Side-chain swaps in a minibinder against a HEPN domain protein

The target is a Cthe-2314-like HEPN domain-containing protein from Pseudomonadota, possibly just one domain of it: MEQPSAYHELGRFIVEFQLAEAALTDLLILMAKADDEAIRILINELSYSQRVKATDVMFARFVDLRRQLDPVEKDGFHCLMVEFGKLGERRNEIVHSKYTSWSNDEGSSGLLRENSRLRASKGTREEREEKLLPHVLTDDFRHLSTALNQLEGFRQKIIEWMNP

The starting minibinder has 73 residues: DREALDRFADAASSGGLARQFRRAWRRVRNSGASPESLRAARSFMRVFIEFIDFSPDERRALLRLVEELERER

Backbone model:
């Protein structure tokens, strides 16, 4: 099976990252119990990181207001929000970088990512650069997919808890 | 450069964030939301003000905005 190019995997990660913003927004709307459009207008003023924090806080309040719910759910949800935070940092690294093509004598190819905010005088070459082979970006996509699947699990729980 | 830092701080002032949310709230009112939905949306906004890590100046500006919105009829 041919391995997808680093360009393909990069594009897939960036395009699919929009699903994380959408999923967080949908969960906030669900928990707010107000007109969807009104809440969406307010959420649009939040950065991705602010949406992650807002979702974490809103879920904790949701659980706290319902005595029948196990407080451990807040721990699991918070851990998931930490993962969404890491994904946001990864996306920021990717979009604030300079890219050049890279290949070696063995037929491997990918992208060389250089952090556009770092100066050569401030870091080592390893701190400035990352070789993005296709599997590195595939792993990023798997991290995103896993987090999204886990968030969908919590969304279904919330729906069930709201409609016992 | 100190002047550049000062200009950045001014651009990030608490007034700018409050203006953004005031614009957004005007759009919420114009969305046709019911009075109950407007009350829920204000409660939602208050959660952000109380629990998101805003600066003290930002928090004061946003709380003033919410209080103004609660007095609207």
């Amino acid at each position: 099976m041919e391995q997808p190019s680093a360009y393909h995997e990069l594009g897939r990660f960036i395009v699919e990252f929009q699903l994380a913003e959408a999923a967080l927004t949908d969960l906030l709307i669900l928990m707010a119990k107000a007109d969807d459009e009104a809440i969406r207008i307010l959420i649009n003023e939040l950065s991705y990181s602010q949406r992650v924090k807002a979702t974490d806080v809103m879920f904790a309040r949701f659980v706290d207001l319902r005595r029948q719910l196990d407080p451990v759910e807040k721990d699991g949800f918070h851990c998931l929000m930490v993962e969404f935070g890491k994904l946001g940092e990864r996306r920021n690294e990717i979009v604030h970088s300079k890219y050049t093509s890279w290949s070696n004598d063995e037929g491997s190819s990918g992208l060389l990512r250089e952090n556009s905010r770092l100066r050569a005088s401030k870091g080592t070459r390893e701190e400035r650069e990352e070789k993005l082979l296709p599997h590195v970006l595939t792993d990023d996509f798997r991290h995103l997919s896993t987090a999204l699947n886990q968030l969908e699990g919590f969304r279904q729980k919330i729906i069930e808890w709201m409609n016992p | 450069d100190r002047e550049a830092l000062d200009r950045f701080a001014d651009a990030a002032s608490s007034g700018g964030l409050a203006r953004q949310f005031r614009r957004a709230w005007r759009r919420v009112r114009n969305s046709g939301a019911s009075p109950e939905s407007l009350r829920a949306a204000r409660s939602f906004m208050r959660v952000f003000i109380e629990f998101i890590d805003f600066s003290p100046d930002e928090r004061r500006a946003l709380l003033r905005l919410v209080e103004e919105l609660e007095r609207e009829r």

The site is mostly helical. The target's I39, L42, I43, L46, A54, V57 and M58 form a hydrophobic surface, accompanied by the charged E37, E45, K53 and R61. The binder's first helix lies along the target's E37 to E45, while its second helix and the following loop cover the hydrophobic surface.

All structures and outcomes here are computed predictions about the interface, rather than measurements. Each design modifies the best one so far, called the template.

What do F21->Y and F48->G do to binding? Prediction: They impair it. In the template, F21 on the first helix rests against the target's E45, and F48 on the second covers the target's L46 and A54. Glycine plausibly leaves that patch bare, but the variant has no reliable pose, and neither swap can be blamed alone.

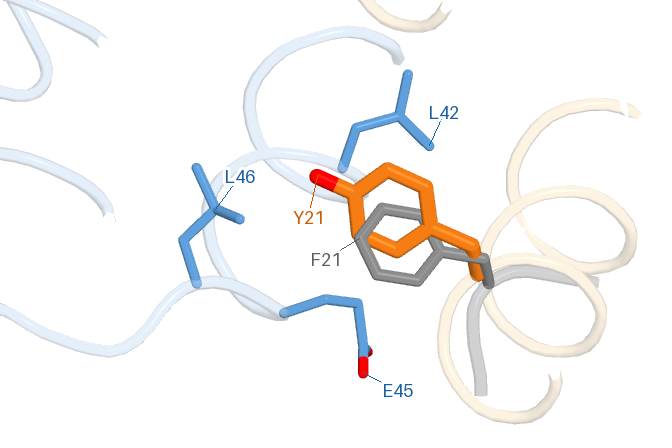
F21->Y, with the old side chain gray, the new one orange, and the target's L42, E45 and L46 blue. These views use one predicted model apiece and draw its polar contacts as dashes; the text follows the consensus of the predictions, so the two can differ.

Will a design with R27->D, A41->S and F51->Y bind worse? Prediction: Yes, worse. Originally, R27 lies against the target's I41, A41 grazes its I39 and L42, and F51 meets its V57. The swaps bring polar groups toward hydrophobic partners, a possible cost, though the new arrangement is too uncertain to inspect.

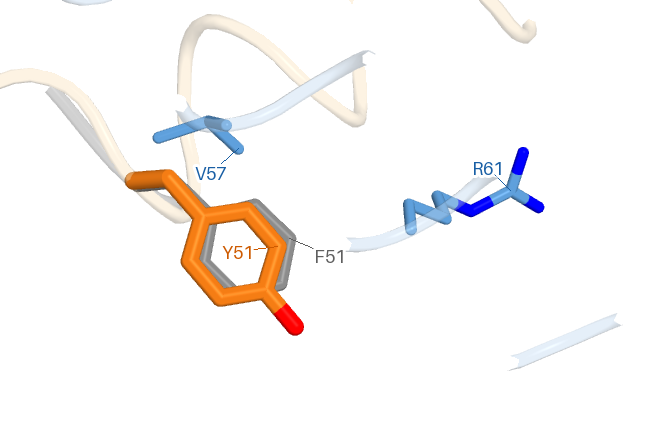
F51->Y beside the target's V57 and R61.

Where does a design with F21->D, V47->E and I52->D stand against the template? Prediction: Behind it. Acids replace side chains that touch the target's E45, K53, A54, V57, M58 and R61. No dependable pose emerges, so repulsion from E45 and the burial of charge are only likely explanations.

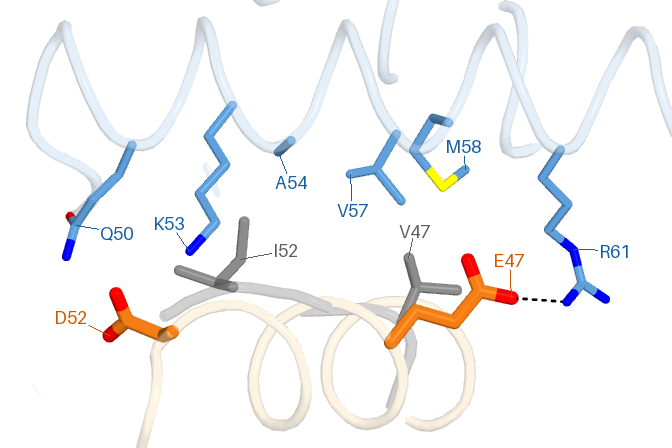
V47->E and I52->D with the target's K53, A54, V57, M58 and R61.

Is binding lost with F48->Y? Prediction: No, it is roughly preserved. Tyrosine covers the target's L46 and A54 as phenylalanine does. The binder shifts, its Q20 and R23 making polar bonds to the target's E45 while its S37 loses a hydrogen bond. These changes may offset one another, and the template keeps F48.

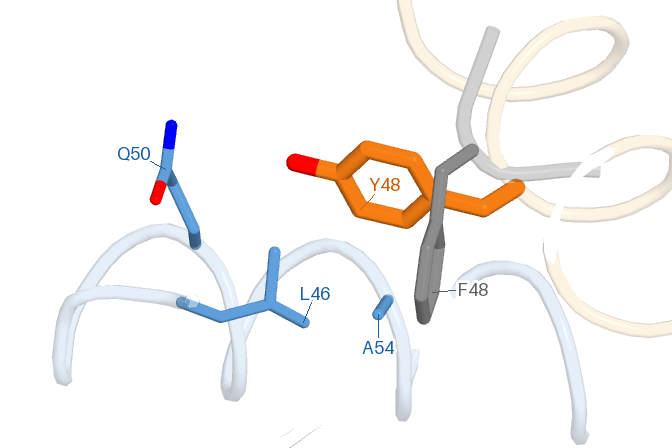
F48->Y near the target's L46, Q50 and A54.

Is binding worse or better with R27->A, A33->Y and S37->T? Prediction: Worse. Alanine removes the long side chain lying on the target's I41, tyrosine adds bulk to a loop near its D35 and A38, and threonine alters a hydrogen-bond partner of the D35 backbone. The variant cannot be placed confidently, leaving the cause open.

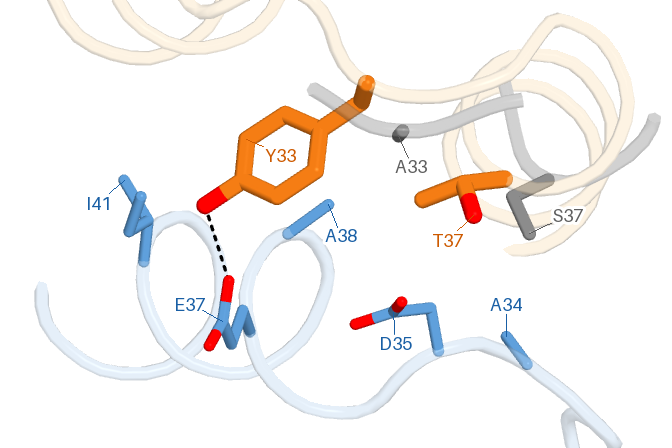
S37->T and A33->Y near the target's A34, D35 and A38.

How do V28->A, F44->H and D53->N affect binding? Prediction: They weaken it. V28 normally sits against the target's A38, I41 and L42, and F44 reaches from the second helix among its L28, I39, L42, I43 and M58. The binder's D53 hardly makes contact. Lost hydrophobic packing is a reasonable guess, although there is no trustworthy pose to confirm it.

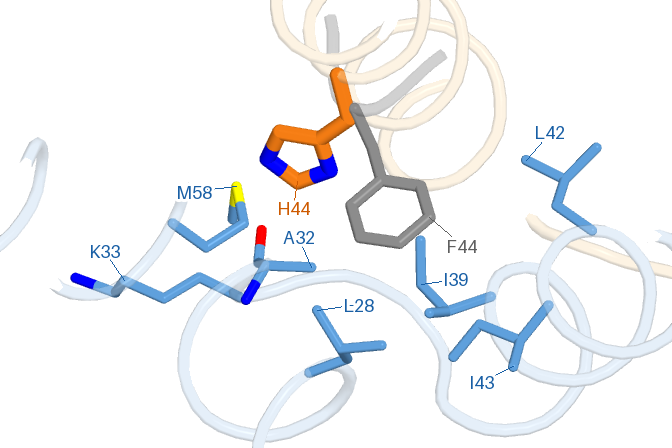
F44->H, laid onto the earlier design's pose, among the target's L28, I39, L42, I43 and M58.

Is the F48->L design going to bind worse? Prediction: No, better. Leucine touches the same target residues, L46 and A54, so the contacts alone do not explain the gain. A branched aliphatic side chain may fit here more comfortably than either aromatic ring. L48 enters the template.

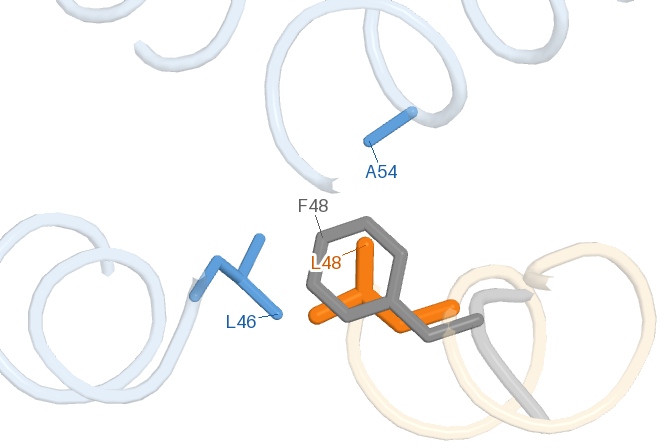
F48->L against the target's L46 and A54.

Where do V47->F and F51->H put the binder relative to the template? Prediction: Far ahead. On the second helix, position 47 goes from touching the target's M58 and R61 to touching its V57 and M58, while H51 keeps the V57 contact. The binder's Q20 gains a hydrogen bond to the target's E45, and its S37 loses one to the target's D35. The larger ring at 47 may cover the hydrophobic surface better, but the swaps share the credit, and both carry forward.

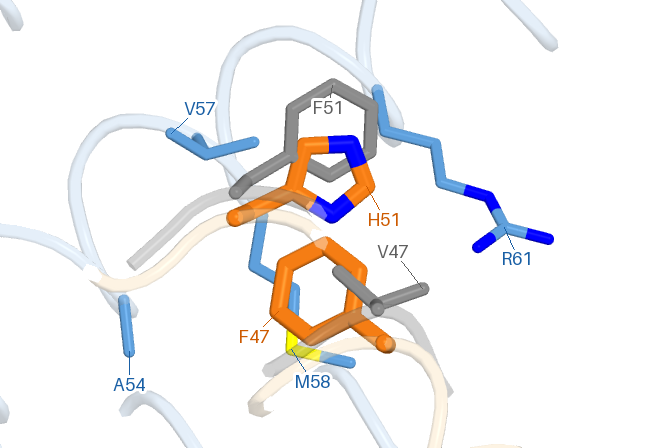
V47->F and F51->H with the target's A54, V57, M58 and R61.

Is binding lost with A24->K and A33->P? Prediction: Yes, it declines sharply. A24 on the first helix rests against the target's E45, whereas lysine forms a salt bridge with it and reaches the target's I41. Yet the binder shifts, its Q20 hydrogen bond and F21 contact with E45 disappear, and proline gives up the loop's contact with the target's D35. A new salt bridge apparently cannot repay the disruption.

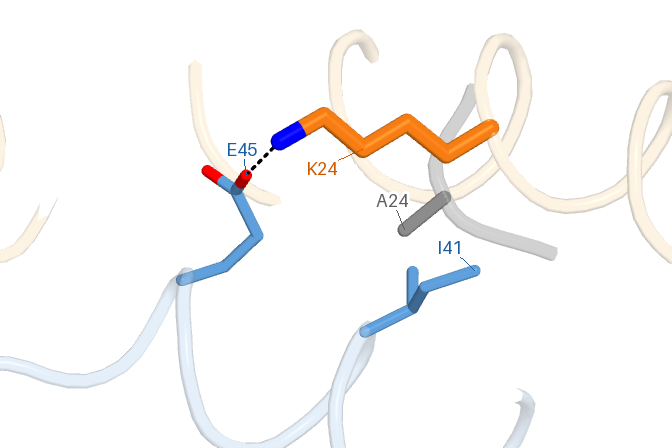
A24->K beside the target's I41 and E45.

Does I52->A make binding worse or better? Prediction: Better. This loop residue keeps the target's L46 and Q50 but releases its A54, which the binder's F47 now reaches. The binder's L48 and D53 also pick up the target's L42 and K53, respectively. Trimming one side chain seems to let its neighbors settle in, and A52 joins the template.

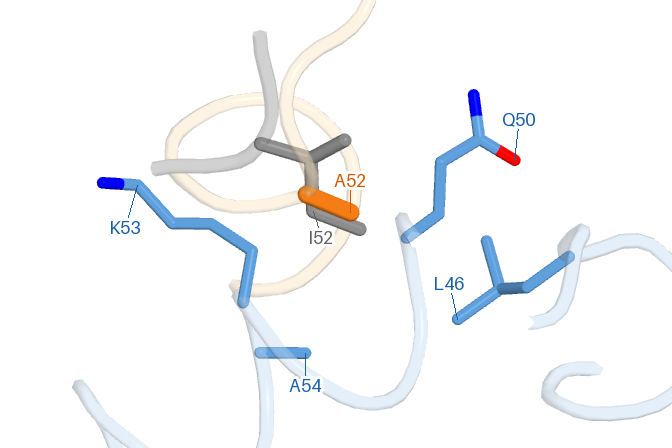
I52->A with the target's L46, Q50, K53 and A54.

What does V28->I do to binding? Prediction: It leaves it about unchanged. Both side chains meet the target's A38, I41 and L42, so the extra carbon finds no new partner. The template retains valine.

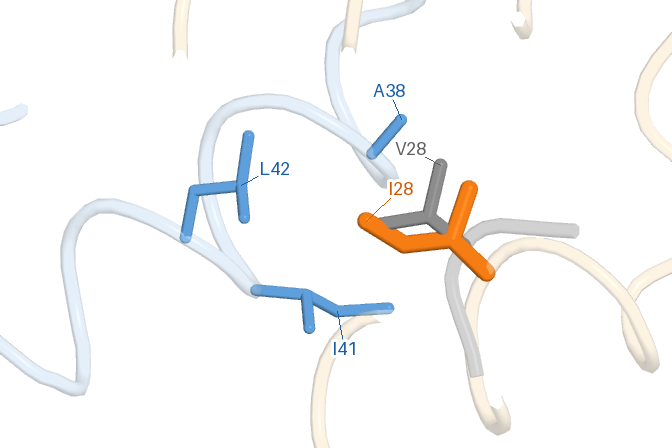
V28->I against the target's A38, I41 and L42.

Will a design with F44->Y and F54->Y bind worse? Prediction: Yes, much worse. Y44 gains a hydrogen bond to the backbone of the target's L28 but loses its L42, while Y54 in the loop keeps the target's L46 and Q50. The binder's Q20, F47 and D53 lose interactions too. Burying a hydroxyl at 44 could be costly, though that swap is not tested alone.

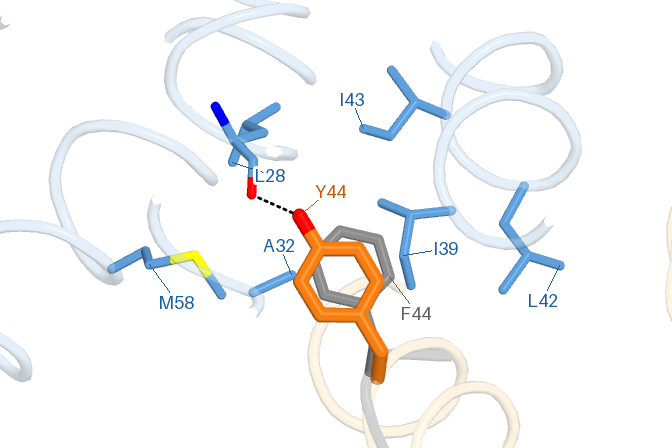
F44->Y among the target's L28, A32, I39, L42, I43 and M58.

How does the A40->Q design compare with the template? Prediction: Level with it. Alanine on the second helix only brushes the target's A34, whereas glutamine lies against it. Added contact with this target loop seems to be worth little, and A40 stays.

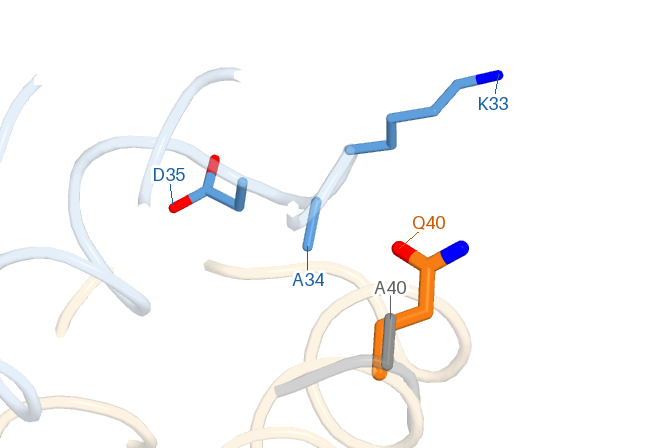
A40->Q near the target's K33, A34 and D35.

Does H51->N cost any binding? Prediction: No, it holds about steady. Asparagine maintains the contact with the target's V57, suggesting that position 51 does not need a ring. The template keeps histidine.

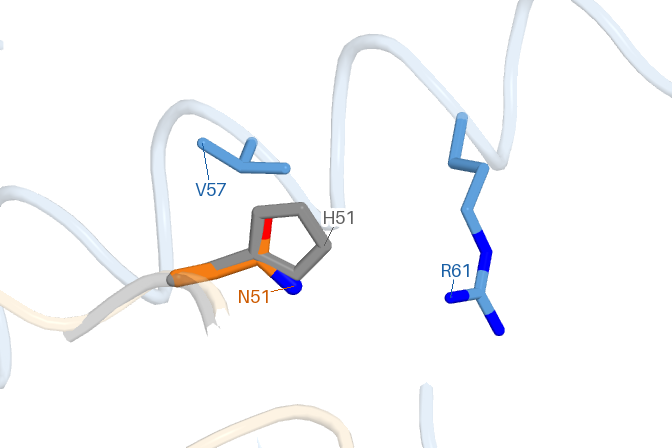
H51->N beside the target's V57 and R61.

Is binding worse or better with F44->V? Prediction: Worse. Valine still touches the target's A32 and I39 but falls short of its L42, I43 and M58. The binder's F47 and L48 also lose some packing. This pocket appears to need size as well as hydrophobicity.

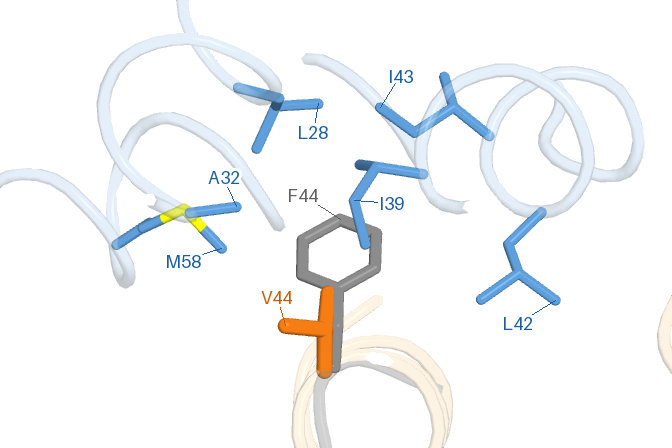
F44->V among the target's A32, I39, L42, I43 and M58.

What do S31->T, D53->G and R59->Q do to binding? Prediction: They enhance it. T31 on the first helix meets the target's E37, where the template's serine has no stable contact. G53 in the loop largely lets go of the target's K53, and position 59 on the third helix has no consistent partner either way. The threonine contact or a more flexible loop might help, but the effects cannot be separated. All three swaps are kept.

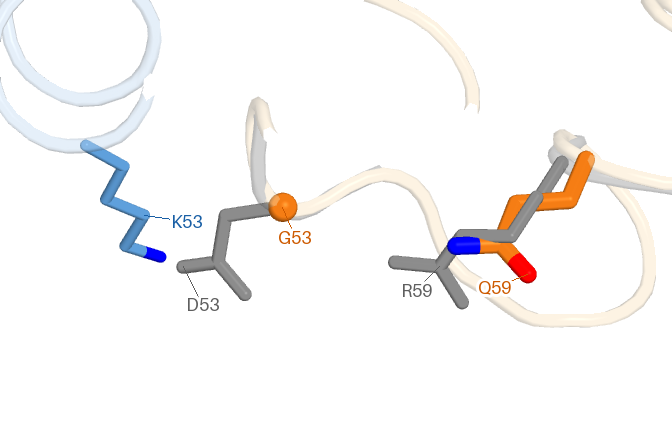
D53->G and R59->Q with the target's K53.

Is the F21->H design going to bind worse? Prediction: Yes, far worse. Phenylalanine lies against the target's E45, while histidine finds no lasting contact. The binder's F44 and L48 both lose the target's L42, although L48 gains other partners. F21 may therefore help position the wider interface, and it stays.

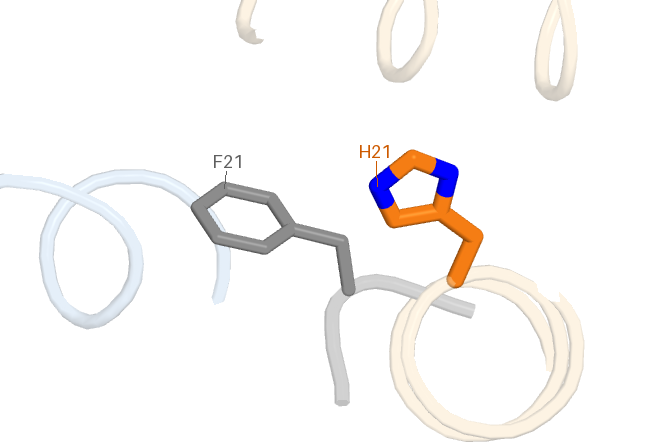
F21->H, with the old binder laid onto the new pose and no target residue close enough to draw.

The best design combines S31->T, V47->F, F48->L, F51->H, I52->A, D53->G and R59->Q. It has a confidently modelled interface and is predicted to bind far better than the start: DREALDRFADAASSGGLARQFRRAWRRVRNTGASPESLRAARSFMRFLIEHAGFSPDEQRALLRLVEELERER

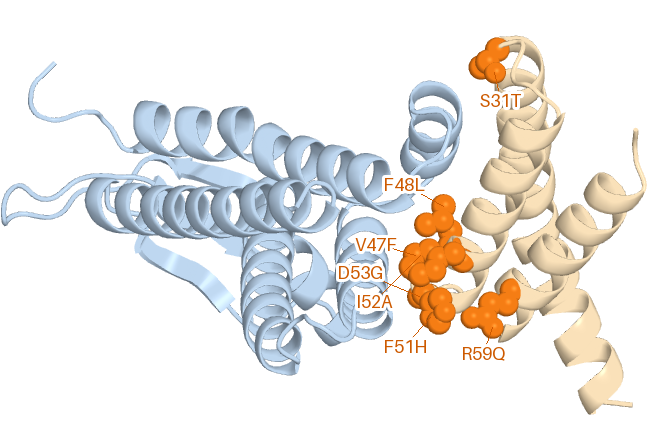
The final complex, with the target pale blue, the binder pale orange, and side chains that differ from the start as orange spheres.

The predictions favor a hydrophobic second helix with carefully matched sizes: F44 in the pocket around the target's I39, L42, I43 and M58, F47 across its A54, V57 and M58, and leucine at 48 against its L42 and L46. Binder position 51 can be polar, with histidine hydrogen-bonding to the target's R61 in the final model, and position 52 does better with alanine than isoleucine.

On the first helix, they favor Q20, F21 and A24 around the target's E45, with valine or isoleucine at 28. They argue against shrinking F44 or putting histidine at 21. Less certainly, because those swaps come in groups, they also discourage polar rings at 44, acids facing the hydrophobic surface, and new polar bonds gained at the expense of existing packing.